The starting design is an antibody Fv that sits across a largely helical surface of a DUF86 domain-containing protein from Enterococcus.

Target: MEQKDKFSLTNIVIIIDEIRETVTKLGNSFFSFENDSDYQKSVAFSLTQVGEMIRHNLSDELKEKYADISWDHYRLFRNDLVHAYNTIDLKEIWYFVQNDLKPLEEYIRYILVEEQGR

Starting design: VH: EVQLVESGGGLVQPGGSLRLSCATSGYTSEADSTHWVRQAPGKGLEWVASIIPYDGDTNYNQRFKGRFTISLDKSKRTAYLQMNSLRAEDTAVYYCASTKWFYIEYWGQGTLVTVSS VL: DIQMTQSPSSLSASVGDRVTITCRASQSLYRLGKDFLHWYQQKPGKAPKVLISYASKLQSGVPSRFSGSGSGTDFTLTISSLQPEDFATYYCQHGLFSTFTFGQGTKVEIK

Structure prediction before any mutation:
């Protein structure tokens, strides 16, 4: 595994933890998220960082080897955030926060363990 | 290719204990979890427990109320299922199984446990 | 804590019939841009084998008459033209790293 891939995967985990801390501090409900623009901005910025790392920093070789998830799902999601900054669907963001964060972290841990043996 | 071979099944009285073994051969990684899945006669598949080698994390089906314990001896490449306080309803074929891609890819042949007086 | 319900519990069909089996999950199985729902076939006296992963991906060596569809909570296994070797029990399954859950199974019998 390239050193760039290891660095990016590790940083994605860090960003996921930051999102979880934000959810704990500001409220684990769509009502809290929908009614707090600072909450929305914090989560959107973090998700943009995750999308950037997936698009620019993870190698195509890694993505081809570990295709149990759709890496394009996150690349396209990041594109929507960048291009539709005032029309972002808050329900789509909240779905990601509620449904994808933990499984994504678990899959990244799986990749990091698999690649330890080189 | 990965091969899984269960052993330790047999006849046991209610209230007794039994330890099943699952020997693994072929290449495996510490990320590949080992599972026990059982099937009572004429019934469906029931997931029992799993263990992940890289951190020893275990998970259990709550139906067994702490009576079953999964463990792993990495040096012997052998997983175990310790079954205590056995009941007639625990009569089943017990499969050892291995995941590689978030679904079960490799299955053993199964070992029969019969709980009867 | 996801419950998996298959329908029907059993069915009788003739060789050449189109067979449809459904699986419903108590909550969405869509994660990470994929549906984490898998289909298995089990013949009498044998261990199960995986047919379809991630709702629709056909496993190596599985005939093209098998297909999977659906997303979220509702999934379908279809056999387009039933063959004699397809009389078996079929299971849906959900699992990530932490826990696994099987449907109760669907037995496909010869009519």
């Amino acid at each position: 595994m390239e050193q760039k891939d290891k660095f990016s995967l590790t940083n994605i985990v860090i960003i996921i933890d930051e999102i979880r801390e934000t959810v704990t501090k500001l409220g684990n409900s769509f009502f809290s998220f929908e009614n707090d623009s600072d909450y929305q901005k914090s989560v959107a910025f973090s998700l943009t960082q995750v999308g950037e790392m997936i698009r620019h920093n993870l190698s195509d070789e890694l993505k081809e080897k570990y295709a149990d998830i759709s890496w394009d799902h996150y690349r396209l999601f990041r594109n929507d955030l960048v291009h539709a900054y005032n029309t972002i669907d808050l329900k789509e963001i909240w779905y990601f926060v509620q449904n994808d964060l933990k499984p994504l972290e678990e899959y990244i841990r799986y990749i990091l363990v698999e690649e330890q043996g080189r | 290719e990965v091969q899984l071979v269960e052993s330790g099944g047999g006849l046991v009285q209610p209230g007794g204990s039994l330890r099943l073994s699952c020997a693994t051969s072929g290449y495996t990684s510490e990320a590949d979890s080992t599972h026990w899945v059982r099937q009572a006669p004429g019934k469906g598949l029931e997931w029992v427990a799993s263990i992940i080698p890289y951190d020893g994390d275990t998970n259990y089906n709550q139906r067994f109320k702490g009576r079953f314990t999964i463990s792993l001896d990495k040096s012997k490449r052998t997983a175990y299922l310790q079954m205590n306080s056995l009941r007639a309803e625990d009569t089943a074929v017990y499969y050892c199984a291995s995941t590689k891609w978030f679904y079960i890819e490799y299955w053993g042949q199964g070992t029969l446990v019969t709980v009867s007086s | 804590d996801i419950q998996m319900t298959q329908s029907p519990s059993s069915l009788s069909a003739s060789v050449g019939d189109r067979v449809t089996i459904t699986c419903r999950a108590s909550q969405s199985l869509y994660r990470l841009g994929k549906d984490f729902l898998h289909w298995y076939q089990q013949k009498p006296g044998k261990a199960p084998k995986v047919l379809i992963s991630y709702a629709s991906k056909l496993q190596s060596g599985v005939p093209s008459r098998f297909s999977g569809s659906g997303s979220g909570t509702d999934f379908t296994l279809t056999i387009s033209s039933l063959q004699p070797e397809d009389f078996a029990t079929y299971y849906c399954q959900h699992g990530l790293f932490s826990t696994f859950t099987f449907g109760q199974g669907t037995k496909v019998e010869i009519k």

Numbering runs sequentially along each chain, and residues without a heavy-chain or light-chain label are the target's. Heavy-chain CDR-H1 lies against Tyr110, Val113 and Glu114, while CDR-H3 reaches Asp68 and Tyr107. Light-chain CDR-L1 follows the target loop from Ala67 to Ser70 and nestles light-chain Leu32 among Ile69, Asp100, Pro103 and Leu104. All structures and binding effects here are computed, not measured. Each design is compared with the parent, the best design up to that point.

What happens with phenylalanine in place of light-chain Ser28, glutamate in place of light-chain Gly33 and tyrosine in place of light-chain Lys34? The serine grazes Tyr95, and the glycine Ser70, His73 and Asp100. The lysine lies along Asp68 and Ile69 and hydrogen-bonds to Ala67's backbone.

Prediction: The effect is strongly negative, and no reliable binding mode emerges. Added bulk or charge may disturb the loop, but no single swap can be blamed.

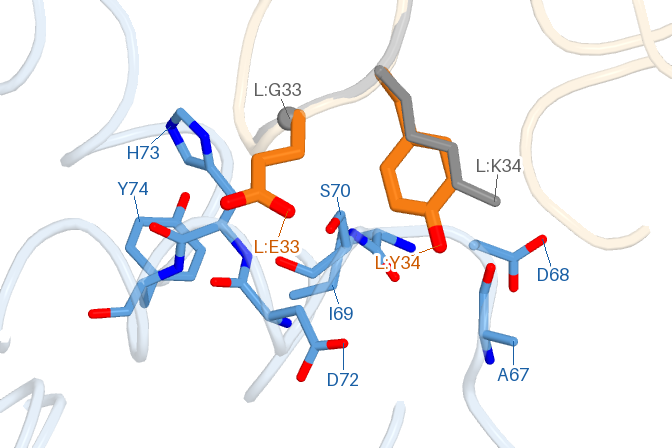
Light-chain Tyr34 and Glu33 overlaid on the parent's pose near Ala67 to Ser70 and His73, with old side chains gray, new ones orange and target residues blue. These views use one predicted model apiece and draw its polar contacts as dashes; a bond that most other predictions lack is treated as absent in the text.

How does a design fare with glutamine in place of heavy-chain Glu30, which brushes Val113, and arginine in place of heavy-chain Phe102, which rests on Tyr107?

Prediction: The pair is computed to be highly favorable and gives the new parent. The arginine forms a salt bridge with Glu106, while the glutamine still only brushes Val113. Heavy-chain Tyr27 and Asp32 gain hydrogen bonds to Glu114 and Tyr110, respectively. Both swaps make the binder less negative, which probably suits this acidic surface.

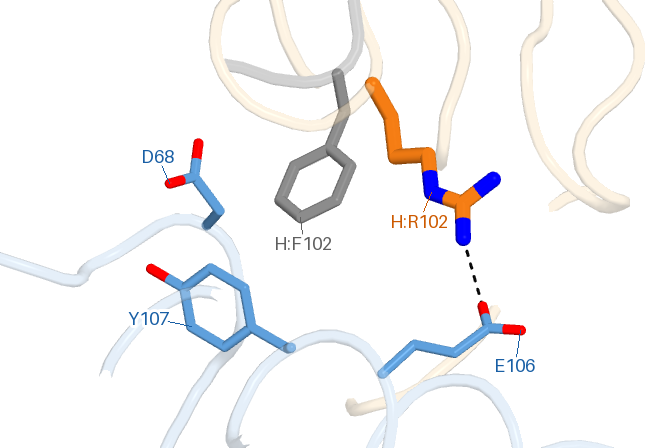
Arginine in place of heavy-chain Phe102, with Asp68, Glu106 and Tyr107.

What about tyrosine in place of heavy-chain Trp101, glutamine in place of light-chain Arg31 and threonine in place of light-chain Phe36? The tryptophan contacts Asp68, Glu106, Tyr107 and Tyr110, the arginine hydrogen-bonds to Asn99's backbone, and the phenylalanine skims Asp68.

Prediction: These swaps are predicted to be severely deleterious, leaving the placement uncertain. Smaller side chains may fail to span the same surface.

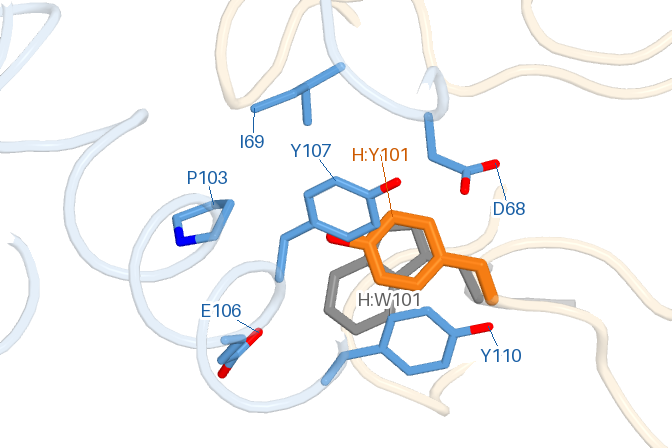
Heavy-chain Tyr101 overlaid on the parent's pose, with Asp68, Glu106, Tyr107 and Tyr110.

Heavy-chain Asp32 hydrogen-bonds to Tyr110 but sits near the like-charged Glu114. What follows from glutamate in its place, together with phenylalanine in place of light-chain Arg31, the partner of Asn99?

Prediction: The result is very unfavorable, with no dependable model of the complex. Glutamate keeps the negative charge on a longer arm, and phenylalanine's ring cannot donate a hydrogen bond. Either could matter.

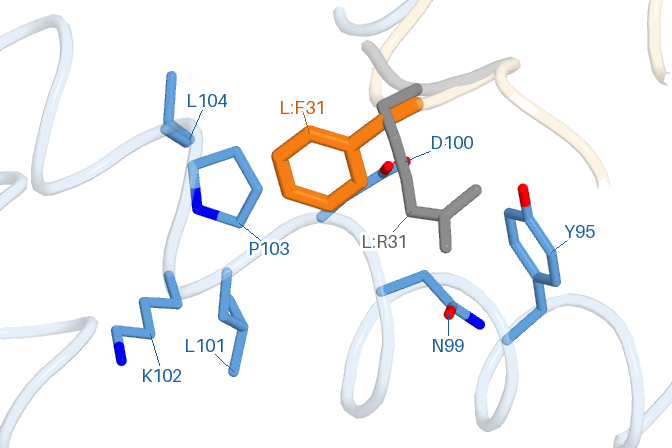
Light-chain Phe31 overlaid on the parent's pose, with Asn99, Asp100 and Pro103.

What comes of serine in place of heavy-chain Tyr27, glycine in place of heavy-chain Tyr54 and phenylalanine in place of light-chain Tyr30? These tyrosines respectively bond to Glu114, lean on Val113 and bond to His73.

Prediction: A large negative effect is computed, and the binder has no well-defined position. Removing both heavy-chain rings may strip too much support from around Val113 and Glu114.

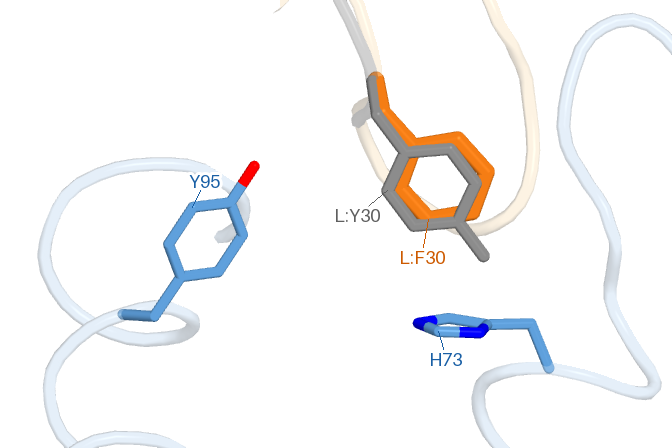
Light-chain Phe30 overlaid on the parent's pose, with His73 and Tyr95.

What does proline in place of heavy-chain Asp32 do alongside arginine in place of light-chain Tyr30? The old residues hydrogen-bond to Tyr110 and His73, respectively.

Prediction: The combination is strongly deleterious, and its docking is uncertain. Proline constrains the backbone and offers no polar side chain, while arginine may cover His73 less well than a ring.

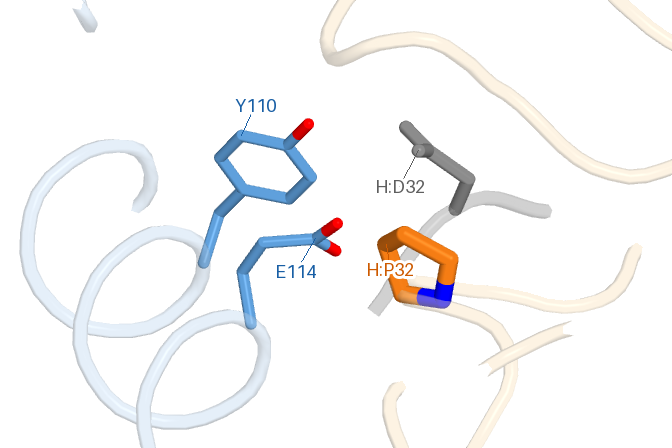
Proline in place of heavy-chain Asp32, with Tyr110 and Glu114.

Suppose a design has asparagine in place of heavy-chain Asp55, phenylalanine in place of light-chain Tyr30 and leucine in place of light-chain Lys34. The aspartate has no lasting contact, the tyrosine bonds to His73, and the lysine bonds to Ala67's backbone while lining Asp68 to Ser70. What changes?

Prediction: The effect is positive, and all three swaps carry forward. Phenylalanine rests against His73 and Tyr95, leucine lines the same loop, and light-chain Lys57 now bonds to Ala67's backbone. The asparagine stays clear. Nonpolar contact seems sufficient at both light-chain positions, so the phenylalanine's earlier poor showing probably came from its companion swaps.

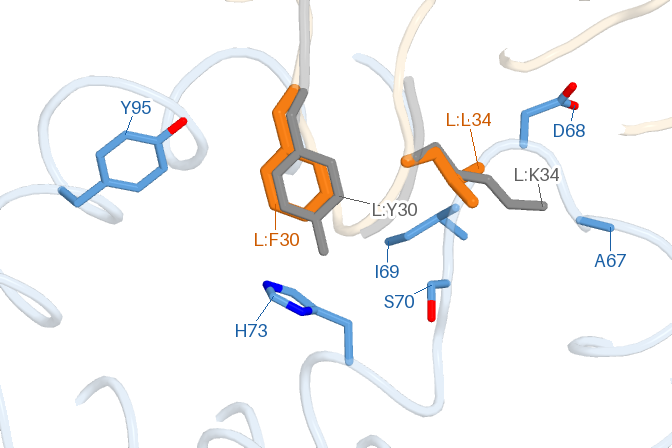
Light-chain Leu34 and Phe30, with Ala67 to Ser70, His73 and Tyr95.

How about arginine in place of heavy-chain Asp32, histidine in place of light-chain Phe30 and arginine in place of light-chain Leu32? The aspartate bonds to Tyr110 and the phenylalanine contacts His73 and Tyr95. The leucine sits among Ile69, Pro103 and Leu104, its backbone bonded to Ser70 and Asp100.

Prediction: This design is computed to be unfavorable. Heavy-chain Arg32 gains a salt bridge with Glu114, but the histidine makes no stable contact. Light-chain Arg32 lies against His73, Asp100 and Pro103 without the backbone bonds, and light-chain Arg31 releases Asn99. The loosened CDR-L1 probably outweighs the new bridge.

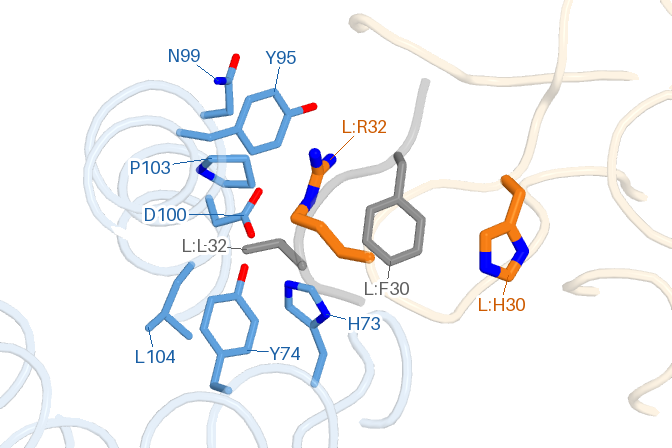
Light-chain Arg32 and His30, with His73, Tyr95, Asp100 and Pro103.

What is the effect of arginine in place of heavy-chain Ser29, which bonds to Glu114, and glycine in place of heavy-chain Ala31, which touches Tyr110 and Val113?

Prediction: The swaps are beneficial, making this the parent. Arginine hydrogen-bonds to Tyr110 and lies along Glu114, while glycine makes little contact. Heavy-chain Gln30 gains a backbone bond to Glu114, and heavy-chain Asp32 no longer sits close to that acid. Added positive charge and backbone freedom may both help.

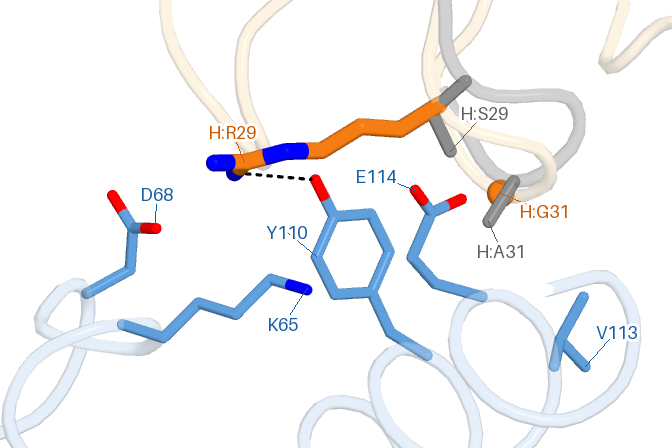
Heavy-chain Arg29 and Gly31, with Tyr110, Val113 and Glu114.

Heavy-chain Gln30 lies against Val113 and Glu114, and heavy-chain Tyr54 against Val113. How does the interface respond to aspartate in place of each?

Prediction: The effect is negative. Heavy-chain Asp30 keeps only the backbone bond to Glu114, although heavy-chain Asp54 still touches Val113. Heavy-chain Gly31 gains a backbone bond to Glu114, but heavy-chain Tyr27 loses its bond, and heavy-chain Asp32 is near Glu114 again. Charge repulsion is a likely cause.

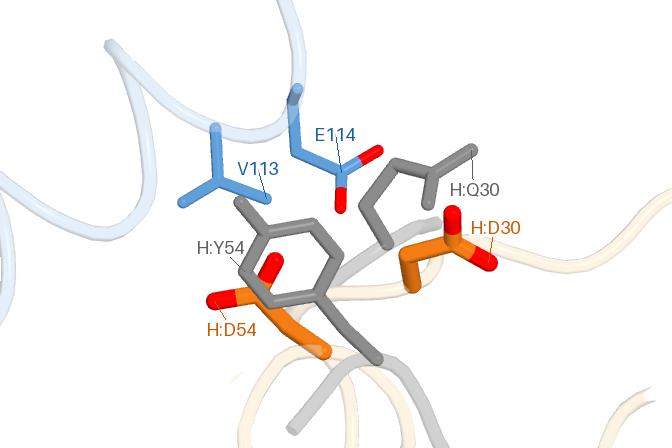
Heavy-chain Asp30 and Asp54, with Val113 and Glu114.

What results from tryptophan in place of both heavy-chain Asp32, bonded to Tyr110, and light-chain Phe30, resting on His73?

Prediction: The outcome is markedly unfavorable, with no trustworthy bound arrangement. One or both sites may lack room for so large a ring.

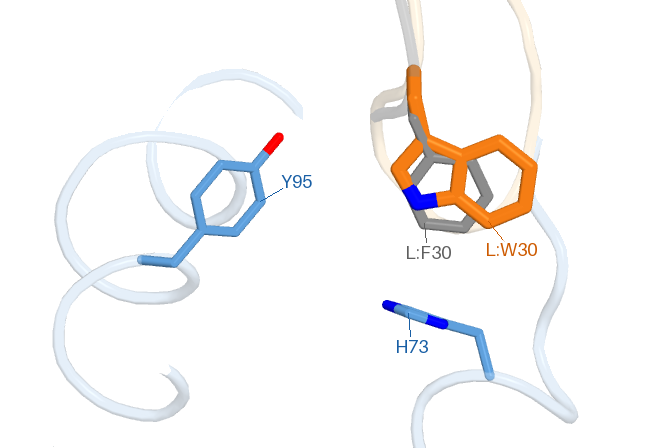
Light-chain Trp30 overlaid on the parent's pose, with His73 and Tyr95.

What happens with serine in place of heavy-chain Gly31, glutamine in place of light-chain Ser28 and asparagine in place of light-chain Leu34? The glycine skims Tyr110 and Val113, the old serine has no regular partner, and the leucine lines Asp68 to Ser70.

Prediction: Together they are deleterious. The new serine touches Tyr110 and the glutamine stays free, while heavy-chain Gln30 loses its backbone bond to Glu114. Asparagine bonds to Asp68's backbone, which may be poor compensation for leucine's broader contact.

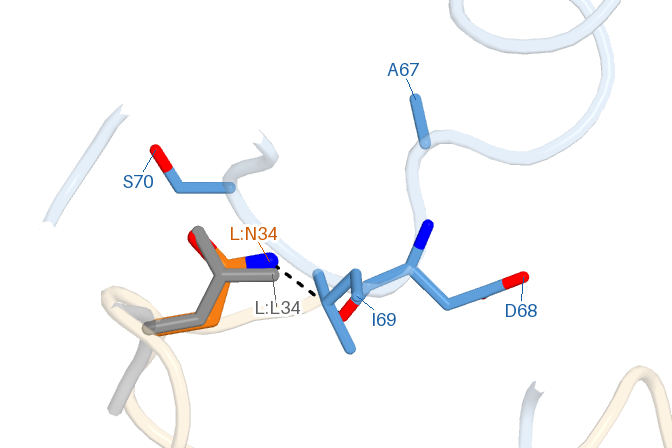
Asparagine in place of light-chain Leu34, with Ala67 to Ser70.

How does a design do with asparagine in place of heavy-chain Tyr27, tryptophan in place of light-chain Gly33 and arginine in place of light-chain Leu34? The tyrosine bonds to Glu114, the glycine grazes Ser70 and His73, and the leucine lines Asp68 to Ser70.

Prediction: The net effect is neutral, and the parent stays. Tryptophan reaches His73, Tyr74, Phe77 and Phe96, and arginine bonds to Ala67's backbone. However, asparagine lets go of Glu114, light-chain Phe30 leaves His73, and light-chain Leu32 loses its backbone bond with Ser70. Gains and losses appear to cancel.

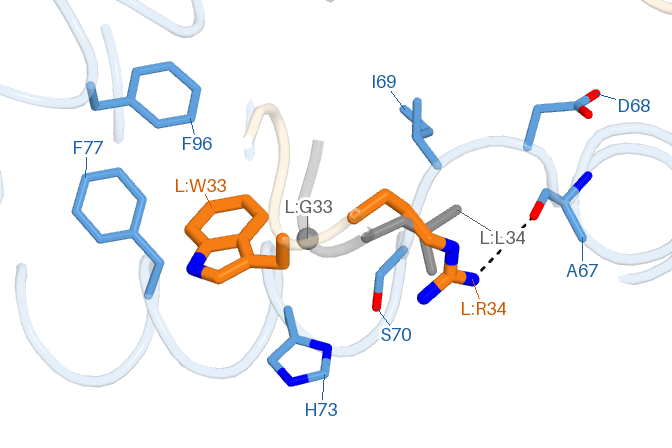
Light-chain Arg34 and Trp33, with Ala67 to Ser70, His73, Phe77 and Phe96.

What about tyrosine in place of light-chain Arg31, which holds Asn99, with asparagine in place of light-chain Leu34, beside Asp68 to Ser70?

Prediction: The effect is strongly negative, and the binding mode is unresolved. This asparagine appeared earlier in a milder setback, which casts suspicion on losing the arginine.

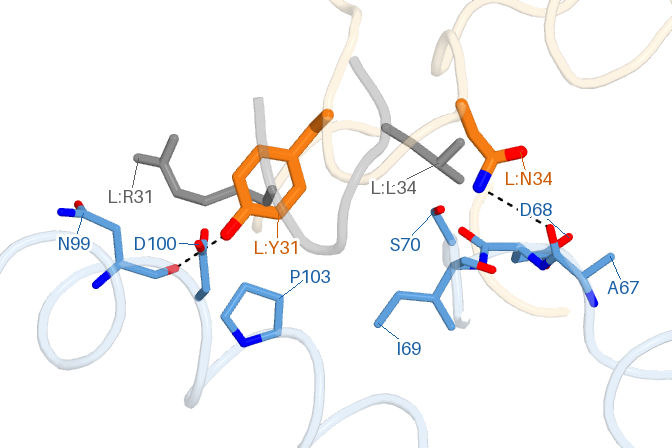
Light-chain Tyr31 and Asn34 overlaid on the parent's pose, with Ala67 to Ser70 and Asn99.

What follows from tryptophan in place of heavy-chain Tyr27, bonded to Glu114, and tyrosine in place of light-chain Lys57, bonded to Ala67's backbone?

Prediction: The pair is highly unfavorable. Both bonds vanish, tryptophan only grazes Arg118, and the binder shifts, breaking a salt bridge between heavy-chain Lys100 and Asp68. Losing both anchors together may explain the movement.

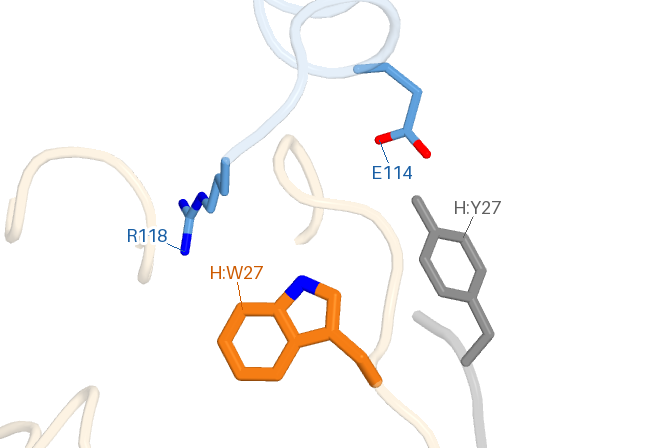
Tryptophan in place of heavy-chain Tyr27, with Glu114 and Arg118.

What comes of glutamate in place of heavy-chain Gln30, alanine in place of heavy-chain Gly31 and asparagine in place of heavy-chain Lys100? The glutamine holds Val113 and Glu114, the glycine skims Tyr110 and Val113, and the lysine pairs with Asp68.

Prediction: The swaps are deleterious. Alanine regains its starting contacts, but glutamate scarcely reaches Glu114 and asparagine cannot keep the salt bridge. A more negative binder again seems a poorer match.

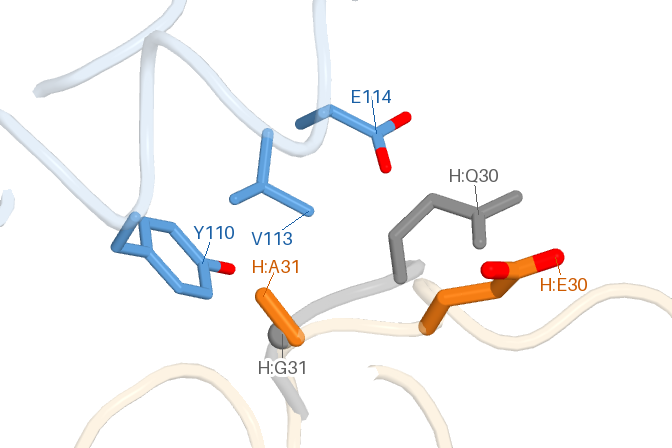
Heavy-chain Ala31 and Glu30, with Tyr110, Val113 and Glu114.

What is the result of lysine in place of heavy-chain Arg29, which engages Tyr110 and Glu114, with leucine in place of light-chain Phe97, now without a stable contact?

Prediction: The effect is negative. Leucine also stays clear, while lysine misses Tyr110 and only brushes Glu114. That glutamate gains a bond from heavy-chain Gly31's backbone but loses heavy-chain Tyr27. Arginine's reach and hydrogen-bonding shape probably matter beyond its charge.

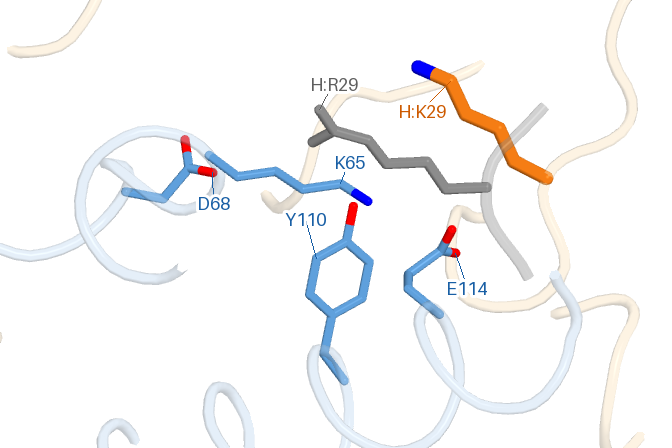
Lysine in place of heavy-chain Arg29, with Tyr110 and Glu114.

The best design carries heavy-chain Arg29, Gln30, Gly31, Asn55 and Arg102, and light-chain Phe30 and Leu34. It is predicted to be far better than the start, with a confidently modelled interface.

Final design: VH: EVQLVESGGGLVQPGGSLRLSCATSGYTRQGDSTHWVRQAPGKGLEWVASIIPYNGDTNYNQRFKGRFTISLDKSKRTAYLQMNSLRAEDTAVYYCASTKWRYIEYWGQGTLVTVSS VL: DIQMTQSPSSLSASVGDRVTITCRASQSLFRLGLDFLHWYQQKPGKAPKVLISYASKLQSGVPSRFSGSGSGTDFTLTISSLQPEDFATYYCQHGLFSTFTFGQGTKVEIK

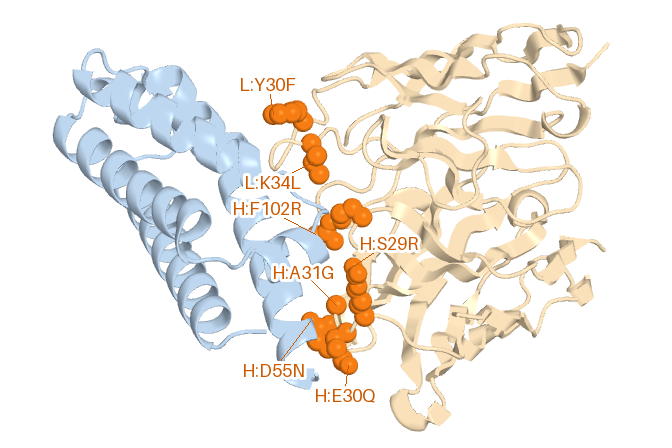
The final complex, with the target pale blue, the binder pale orange and side chains that differ from the start as orange spheres.

The predictions favor meeting this target's acids with positive or neutral groups: heavy-chain Lys100 at Asp68, Arg102 at Glu106, and Tyr27, Arg29 and Gln30 around Glu114. They also favor keeping heavy-chain Trp101 spread between Asp68 and Tyr110, and heavy-chain Asp32 bonded to Tyr110. In the light chain, they favor nonpolar Phe30 at His73, Leu32 among Ile69, Pro103 and Leu104, and Leu34 along the target loop, with Arg31 and Lys57 bonding to target backbone.

Designs fare worse in the models when they add acids near Glu114, break the Asp68 salt bridge, loosen CDR-L1's backbone bonds, or replace heavy-chain Asp32 or light-chain Arg31. Because every swap came with others, these preferences are inferred from combinations.